# Nanobody mutations against a putative colanic acid biosynthesis acetyltransferase

The target is a bacterial putative colanic acid biosynthesis acetyltransferase.

Target sequence: MLKLFGAKLGRHVHVYPAARIWAPWNLEVGNHVGIADGVTVYNMEKIRIGDYCVISQGAHLCGGSHDYNSENFQLIAAPIILEASVWVCAEAFIAPDVKIARGAVIGARSVVTRSLPDPWTVYAGMPARKIGERVKHER

Starting nanobody, numbered sequentially along the chain: QVQLQESGGGLVQPGGSLRLSCAASGDISGINAVGWYRQSPGKQRELVATIFSGGVRVHVYSVKGRFTISRENAKNAWYLQMNSLKPEDTGVYYCHAENMRGPPSWGQGTQVTVSS

Predicted structure:
């Protein structure tokens, strides 16, 4: 309960007990979203999750990292945006500054290092690349 | 936990067909997706097809039009119908269940060999 304090949540949002949300006040979630056990939301910047998204077990939404190459060892943080109906499969990793188009599927254990612009498309791999298509529905 | 049992693998000629089955038992109430993955010799395990809760199906480009994933609700079983098989489809096929509560589950794999 308190782990979601300050988050903006739509209706029918299910955050499972073992999910970890580092900065709830930076989290915005639409309607009909599931966030499974073992998910880590590391949101040093805003993370927006559109309607009907599913974030599967163990996935990592990584909204920040340290710049080891800077003189000041500065925190690098940038937003993550998941458009509606995105499915992030188990143990996938999403880097900072990534926008994922409506209806995309990110395959299990994939690493997404850049925005994925094609809707209704299946991406997988390390780094993720197009590997298939999803049948589009109104949700 | 969820237990997965695969069956239906074997040796087939190019152009042939096989139907793989995956039966789930245990606490299946949290399953939100079931998929098939394959591992060819010397390669990493790769996605083949997934069916999500609600019935949405995904097939990767290399099998689109040849393979079909389906679910039999009454038996808590999932199937991969593989038609027009090619030698490059050879590998160990694994059933995988994603779970909203608890860890994902893998089957032990079933060998598919496409050879003349």
């Amino acid at each position: 309960m308190l782990k979601l304090f300050g988050a903006k949540l739509g209706r029918h949002v299910h955050v499972y007990p073992a999910a970890r949300i580092w900065a709830p006040w930076n989290l915005e979630v639409g309607n009909h979203v599931g966030i499974a056990d073992g998910v880590t939301v590391y949101n040093m910047e805003k993370i927006r999750i559109g309607d009907y998204c599913v974030i599967s077990q163990g996935a990592h939404l990584c909204g920040g990292s340290h710049d080891y190459n800077s003189e000041n060892f500065q925190l690098i943080a940038a937003p993550i945006i998941l458009e509606a109906s995105v499915w992030v499969c188990a143990e996938a990793f999403i880097a900072p500054d990534v926008k994922i188009a409506r209806g995309a599927v990110i395959g299990a254990r994939s690493v997404v290092t850049r925005s994925l612009p094609d809707p209704w498309t299946v991406y997988a791999g390390m780094p993720a690349r197009k590997i298939g298509e999803r049948v589009k529905h109104e949700r | 936990q969820v237990q997965l049992q695969e069956s239906g693998g074997g040796l087939v000629q190019p152009g042939g067909s096989l139907r793989l089955s995956c039966a789930a038992s245990g606490d299946i109430s949290g399953i939100n997706a079931v998929g098939w993955y394959r591992q060819s010799p010397g390669k990493q395990r790769e996605l083949v097809a997934t069916i999500f809760s609600g019935g949405v199906r995904v097939h990767v480009y290399s099998v689109k039009g040849r393979f079909t994933i389906s679910r039999e609700n009454a038996k808590n079983a999932w199937y991969l119908q593989m038609n027009s098989l090619k030698p490059e489809d050879t590998g160990v096929y694994y059933c995988h269940a994603e779970n909203m509560r608890g860890p994902p589950s893998w089957g032990q794999g079933t060998q598919v060999t496409v050879s003349s």

All structures and effects on binding are computed, and none has been tested by experiment.

## Glutamate in place of Val58

This CDR2 mutation is expected to hurt binding. Val58 rests against the target's Val122 and Arg134, whereas the mutant cannot be placed reliably on the target. Although glutamate could in principle pair with an arginine, a charge beside the nonpolar Val122 probably costs more than it returns.

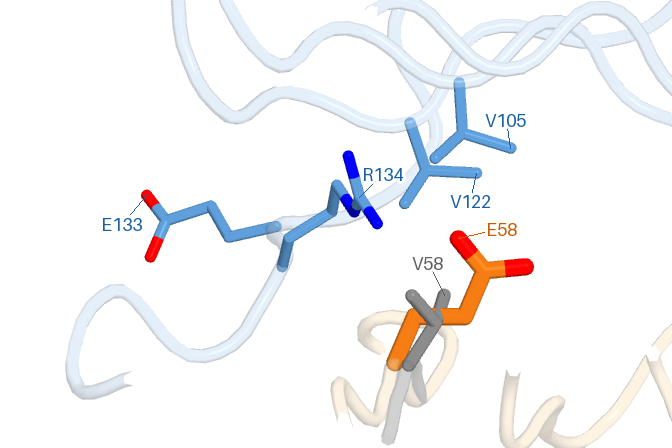
Glutamate in place of Val58 near the target's Val122 and Arg134, with the old side chain gray, the new one orange and target residues blue. Only one of the repeated predictions is pictured each time, with dashes for its possible hydrogen bonds; the text counts only contacts that most of the models share.

## Tyrosine in place of Val58, isoleucine in place of His96

Together these mutations are predicted to diminish binding, and the mutant's position is uncertain. Tyrosine may be too large for the space Val58 fills beside the target's Val122. His96, in CDR3, has no stable target contact but could help shape its loop, so either change may be responsible.

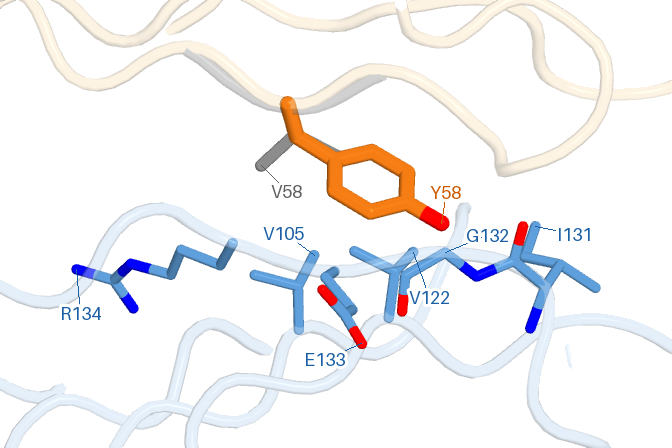
Tyrosine in place of Val58, overlaid on the earlier design's pose, near the target's Val122 and Arg134.

## Glutamine in place of His59, asparagine in place of Pro103

The pair is expected to hurt. His59 in CDR2 only grazes the target's Gly132 and Glu133, and Pro103 in CDR3 only brushes its Gln57. Such light contacts do not explain why the mutant lacks a dependable pose, though removing proline may loosen CDR3.

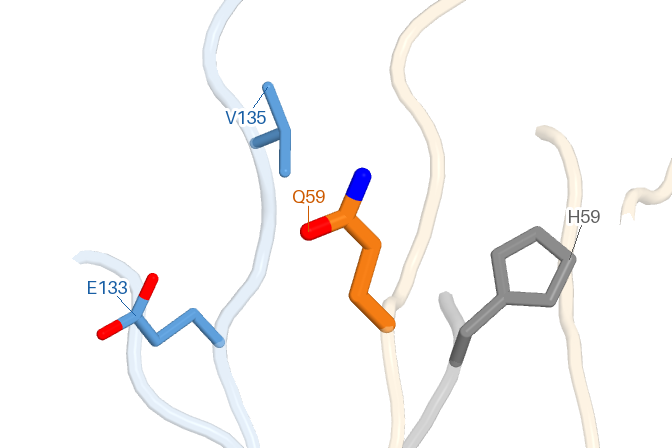
Glutamine in place of His59, with the target's Glu133 and Val135.

## Leucine in place of Glu98

Leucine at this CDR3 position is predicted to diminish binding. Glu98 hydrogen-bonds to the target's Ser56 and the backbone of Ala90 while lying against Cys89 and Ala90. Leucine's side chain cannot form those bonds, a likely reason the model finds no convincing arrangement.

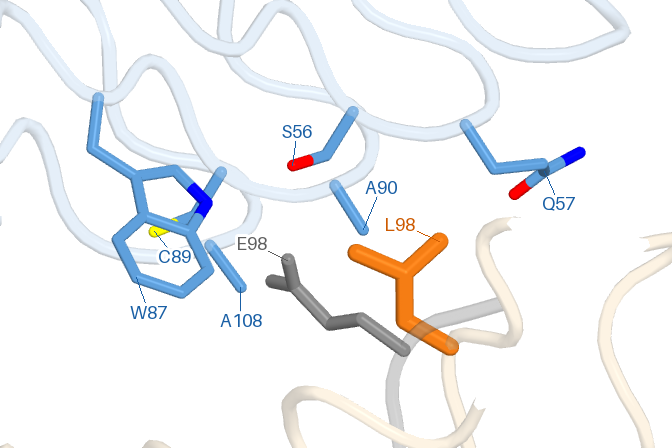
Leucine in place of Glu98, with the target's Ser56, Cys89 and Ala90.

## Arginine in place of His59, tryptophan in place of Met100

A large boost in binding is predicted, and this mutant becomes the current lead. Where histidine made glancing contact, Arg59 forms a salt bridge and a backbone hydrogen bond with Glu133 on a target strand. The nanobody's Lys64 gives up its own salt bridge to that glutamate.

In CDR3, Trp100 keeps methionine's contacts with the target's Tyr16, Gly34, Ala36 and Val54, along with the backbone bond to Asp37. Its broad ring may cover these mostly small residues more fully. The nanobody's Arg101 also reaches Asp37, while Val58 loses touch with the target's Arg134. This mutant alone cannot show which mutation matters more.

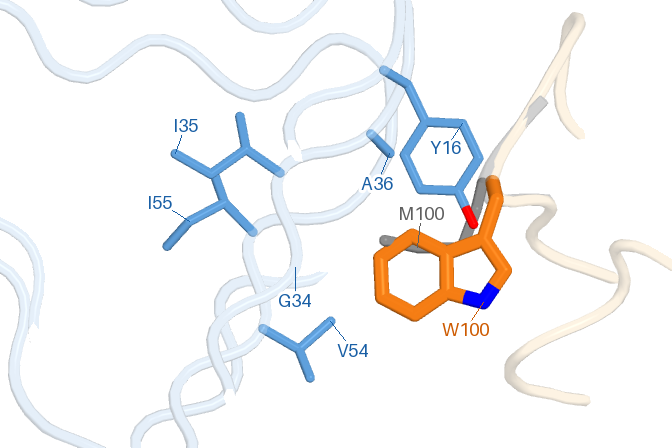
Tryptophan in place of Met100, with the target's Tyr16, Gly34, Ala36 and Val54.

## Tyrosine in place of Arg59

Compared with the current lead, tyrosine is expected to hurt. It keeps the backbone bond to the target's Glu133 and leans on Val135, but cannot form a salt bridge. The nanobody's Lys64 pairs with Glu133 again, and Val58 and Val60 regain contacts, yet these apparently do not make up for arginine.

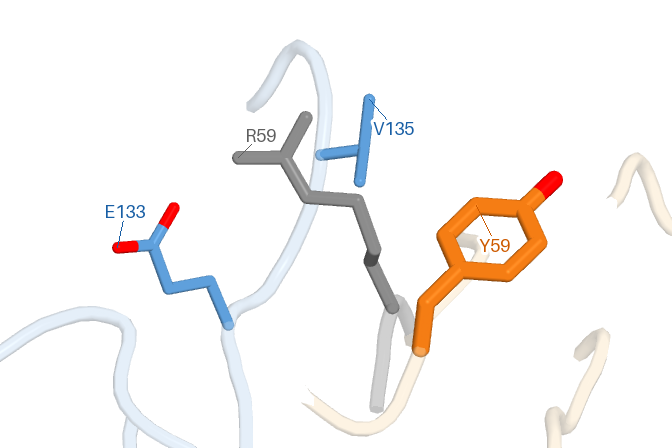
Tyrosine in place of Arg59, with the target's Glu133 and Val135.

## Isoleucine in place of Asn32, tyrosine in place of Trp100

These mutations are predicted to diminish binding sharply, leaving no trustworthy pose. Asn32, in CDR1, lies against the target's Trp87, where a branched isoleucine may fit poorly. Tyrosine brings a smaller ring and a hydroxyl to the largely nonpolar patch under Trp100. The two effects cannot be separated.

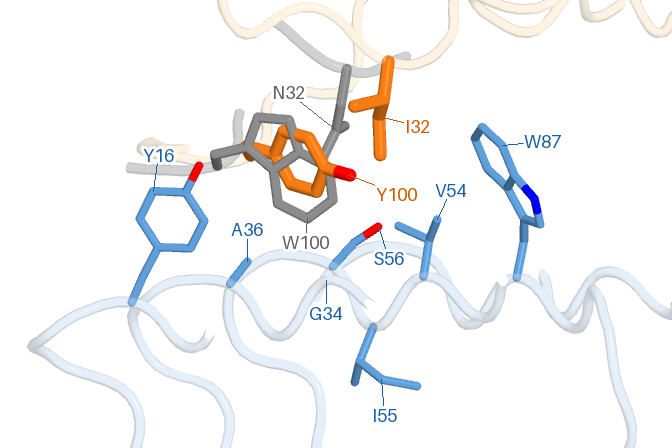
Tyrosine in place of Trp100 and isoleucine in place of Asn32, with the target's Tyr16, Ala36, Val54 and Trp87.

## Tyrosine in place of Phe52

Adding this one hydroxyl in CDR2 is expected to hurt binding badly. Both rings sit against the target's Trp87 and Val105, so the contacts do not account for the difference. One possibility is that the hydroxyl enters a hydrophobic site with no hydrogen-bond partner.

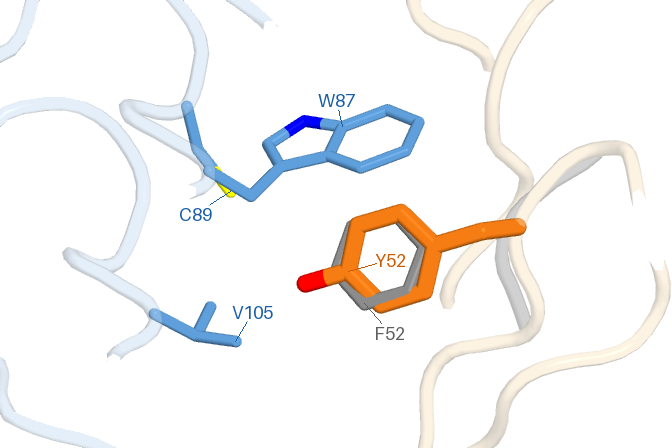
Tyrosine in place of Phe52, with the target's Trp87, Cys89 and Val105.

## Tyrosine in place of Phe52, leucine in place of Gly55

Here too, binding is predicted to diminish greatly, and the complex cannot be modeled with confidence. Gly55, in CDR2, just skims the target's His137, and leucine could crowd that spot or strain the loop. Tyr52 is already unfavorable alone, so all that can be said of leucine is that it offers no rescue.

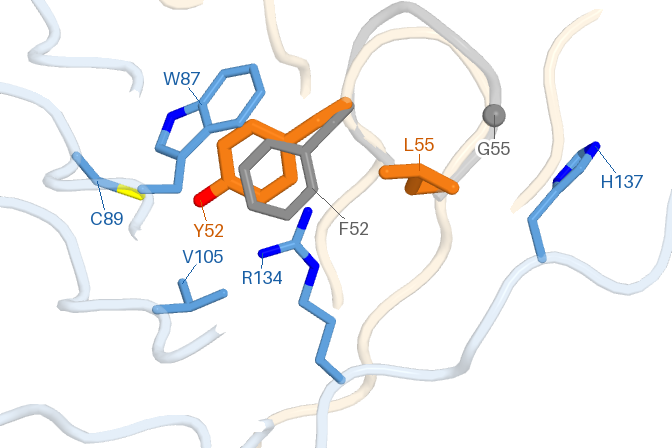
Tyrosine in place of Phe52 and leucine in place of Gly55, overlaid on the earlier design's pose, near the target's Trp87, Val105 and His137.

## Histidine in place of Arg59

Restoring histidine is expected to hurt considerably. The current lead's Arg59 holds the target's Glu133 through both backbone and side chain, while this mutant has no well-defined placement. Histidine is shorter and mostly uncharged. Since Trp100 is still present, tryptophan alone does not deliver the earlier predicted gain.

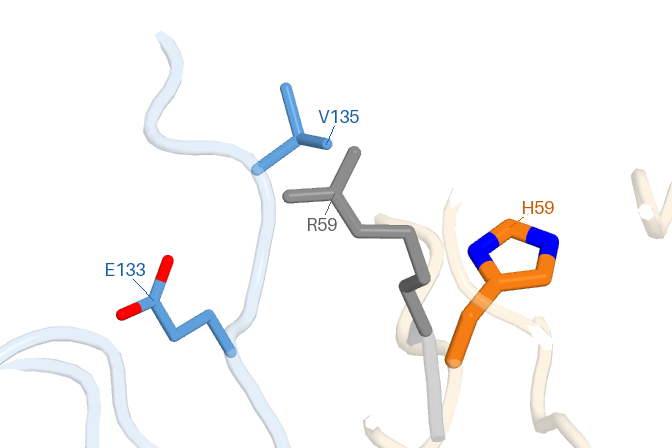
Histidine in place of Arg59, with the target's Glu133 and Val135.

## Methionine in place of Ser53

Predicted binding is essentially unchanged, and the current lead stays. Either side chain at this CDR2 position makes only marginal contact with the target's Trp87, so methionine's extra length seems to go unused. The nanobody's Tyr61 loses contact with the target's Lys130 at no evident cost.

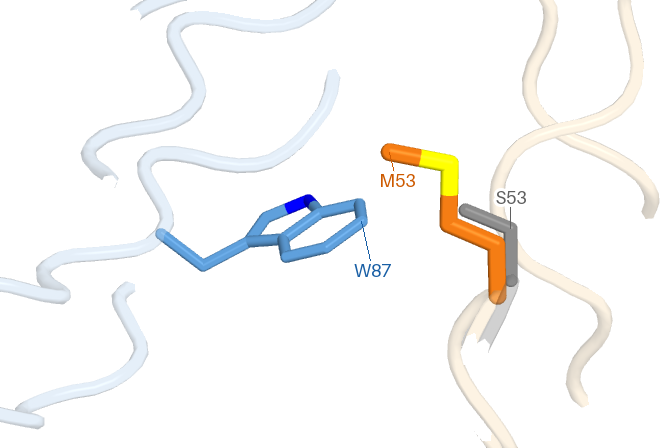
Methionine in place of Ser53, with the target's Trp87.

## Tyrosine in place of Arg59, methionine in place of Trp100

This combination is predicted to diminish binding. Tyr59 again trades the salt bridge with the target's Glu133 for contact with Val135, and Met100 touches the same residues as tryptophan. The nanobody's Asn32 gains a hydrogen bond to the target's Ser56 and Lys64 returns to Glu133, but Arg101 leaves Asp37. Tyr59 alone is also unfavorable, so methionine's share is unclear.

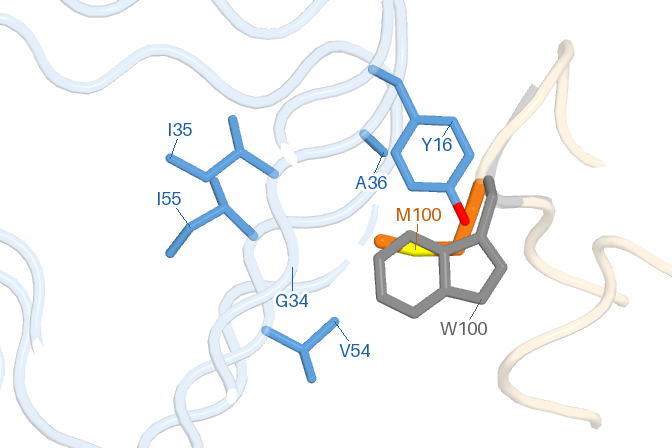
Methionine in place of Trp100, with the target's Tyr16, Gly34, Ala36 and Val54.

## Threonine in place of Val58

Threonine is expected to make little difference and is not carried forward. It has nearly valine's shape and keeps the contact with the target's Val122, while the nanobody's Ala33 comes to touch Trp87. Given the glutamate result, position 58 appears to accept some polarity in a compact, uncharged side chain.

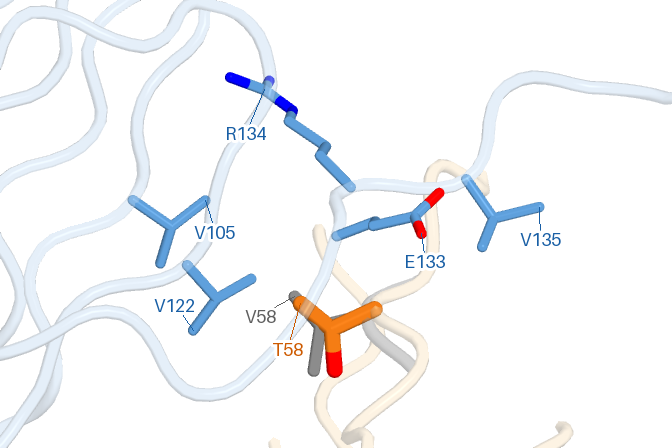
Threonine in place of Val58, with the target's Val105, Val122 and Arg134.

## Threonine in place of Val56, serine in place of Arg59

The model predicts that these CDR2 mutations greatly diminish binding, and it settles on no clear pose. Val56 lies along the target's Arg134, and threonine is similar in size. Serine cannot reproduce the salt bridge to Glu133, making it the likelier cause in light of the other Arg59 replacements, though neither mutation is tested alone.

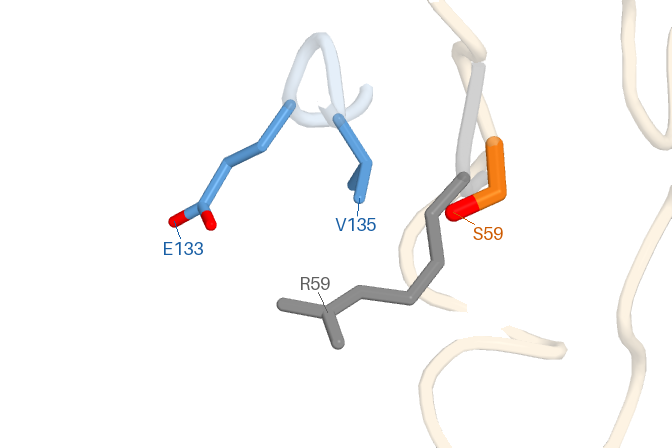
Serine in place of Arg59, with the target's Glu133 and Val135.

## Serine in place of Gly102

This CDR3 mutation is expected to help, and it joins the current lead. Glycine's backbone hydrogen-bonds to the target's Asp37 and Gln57, whereas serine only brushes Gln57. The nanobody's Arg101 also loses Asp37, but Pro104 now meets the target's Glu91. The contacts give no clear reason for the gain, although serine may restrict the loop to a useful shape.

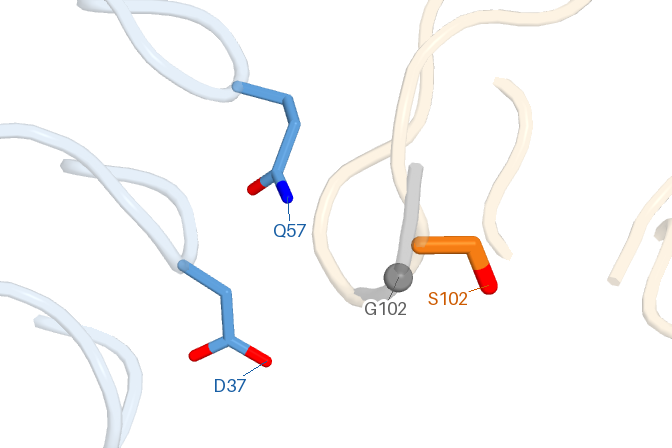
Serine in place of Gly102, with the target's Asp37 and Gln57.

## Methionine in place of Ser53, isoleucine in place of Glu98

The pair is expected to hurt binding severely, and no reliable complex emerges. Met53, at the edge of the target's Trp87, was neutral in an earlier lead, which points toward isoleucine. Like leucine, it cannot supply Glu98's hydrogen bonds to the target's Ser56 and Ala90.

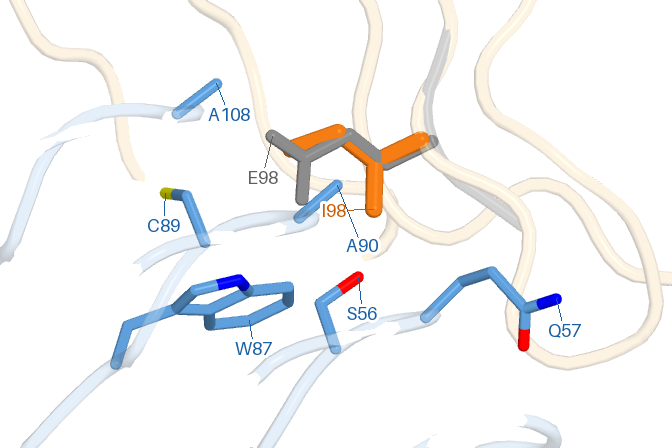
Isoleucine in place of Glu98, overlaid on the earlier design's pose, near the target's Ser56, Cys89 and Ala90.

## Serine in place of Val56

Serine is predicted to boost binding, making this mutant the current lead. Valine simply rests against the target's Arg134. Serine keeps that contact and adds a hydrogen bond, which plausibly suits arginine's polar end better. Nearby, the nanobody's Val58 gains contact with the target's Val105.

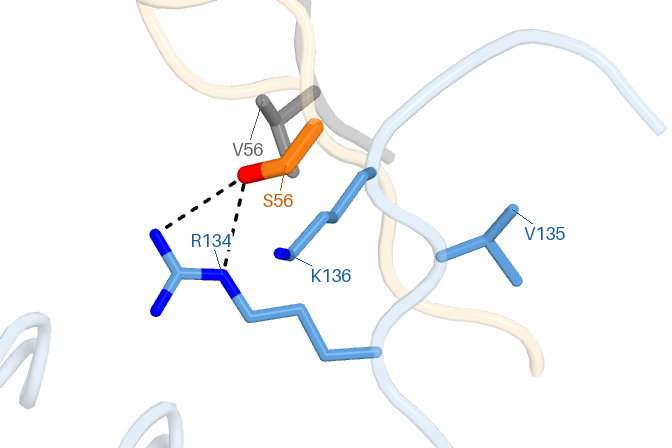
Serine in place of Val56, with the target's Arg134, Val135 and Lys136.

## Histidine in place of Arg59, methionine in place of Trp100

Returning both positions to their starting residues is expected to hurt. In the current lead, Arg59 makes a backbone bond to the target's Glu133 and lies against Val135, with no salt bridge modeled. Histidine keeps only the backbone bond, so arginine's reach may matter as well as its charge.

Met100 retains tryptophan's contacts and adds the target's Ile35, while the nanobody's Val58, Val60 and Lys64 recover earlier contacts. The mutant still falls short, and neither mutation is kept.

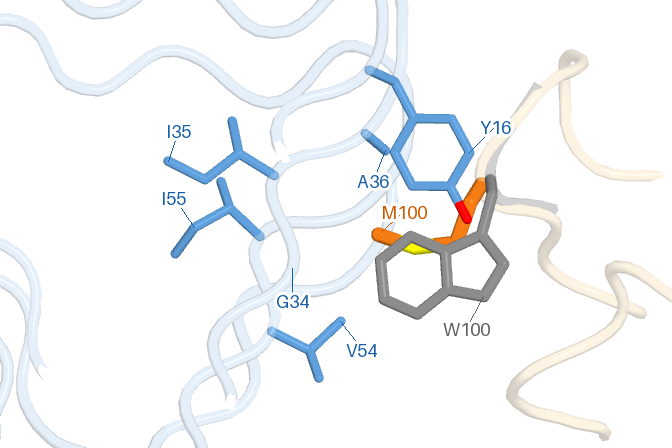
Methionine in place of Trp100, with the target's Tyr16, Ile35, Ala36 and Val54.

## The final design

The best design carries Ser56, Arg59, Trp100 and Ser102. It is predicted to bind far better than the starting nanobody, with a confidently modeled interface.

Final sequence: QVQLQESGGGLVQPGGSLRLSCAASGDISGINAVGWYRQSPGKQRELVATIFSGGSRVRVYSVKGRFTISRENAKNAWYLQMNSLKPEDTGVYYCHAENWRSPPSWGQGTQVTVSS

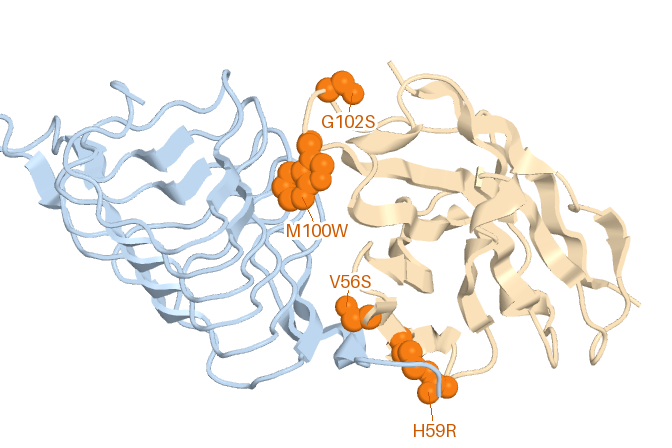
The whole final complex, with the target pale blue, the nanobody pale orange and side chains that differ from the start as orange spheres.

## What the predictions favor for this target

The predictions favor pairing with the target's strand from Lys130 to Val135, where the nanobody's Arg57, Arg59 and Tyr61 form backbone hydrogen bonds. Position 59 does best with a long, positive arginine, ahead of tyrosine or histidine. Beside the target's Arg134, position 56 prefers a small hydrogen-bonding serine to valine.

Against the target's Trp87, Cys89 and Val105, position 52 favors phenylalanine, and tyrosine is best avoided. Position 58, next to the target's Val122, suits compact valine or threonine and disfavors glutamate.

In CDR3, the models favor keeping Glu98 for its hydrogen bonds to the target's Ser56 and Ala90, and avoiding aliphatic replacements. Position 100 covers the target's Tyr16, Gly34, Ala36 and Val54 with a large hydrophobic side chain. The best design uses tryptophan there, though its advantage over methionine is not isolated. Serine is preferred to glycine at 102 despite losing hydrogen bonds, so more contacts do not always mean better predicted binding.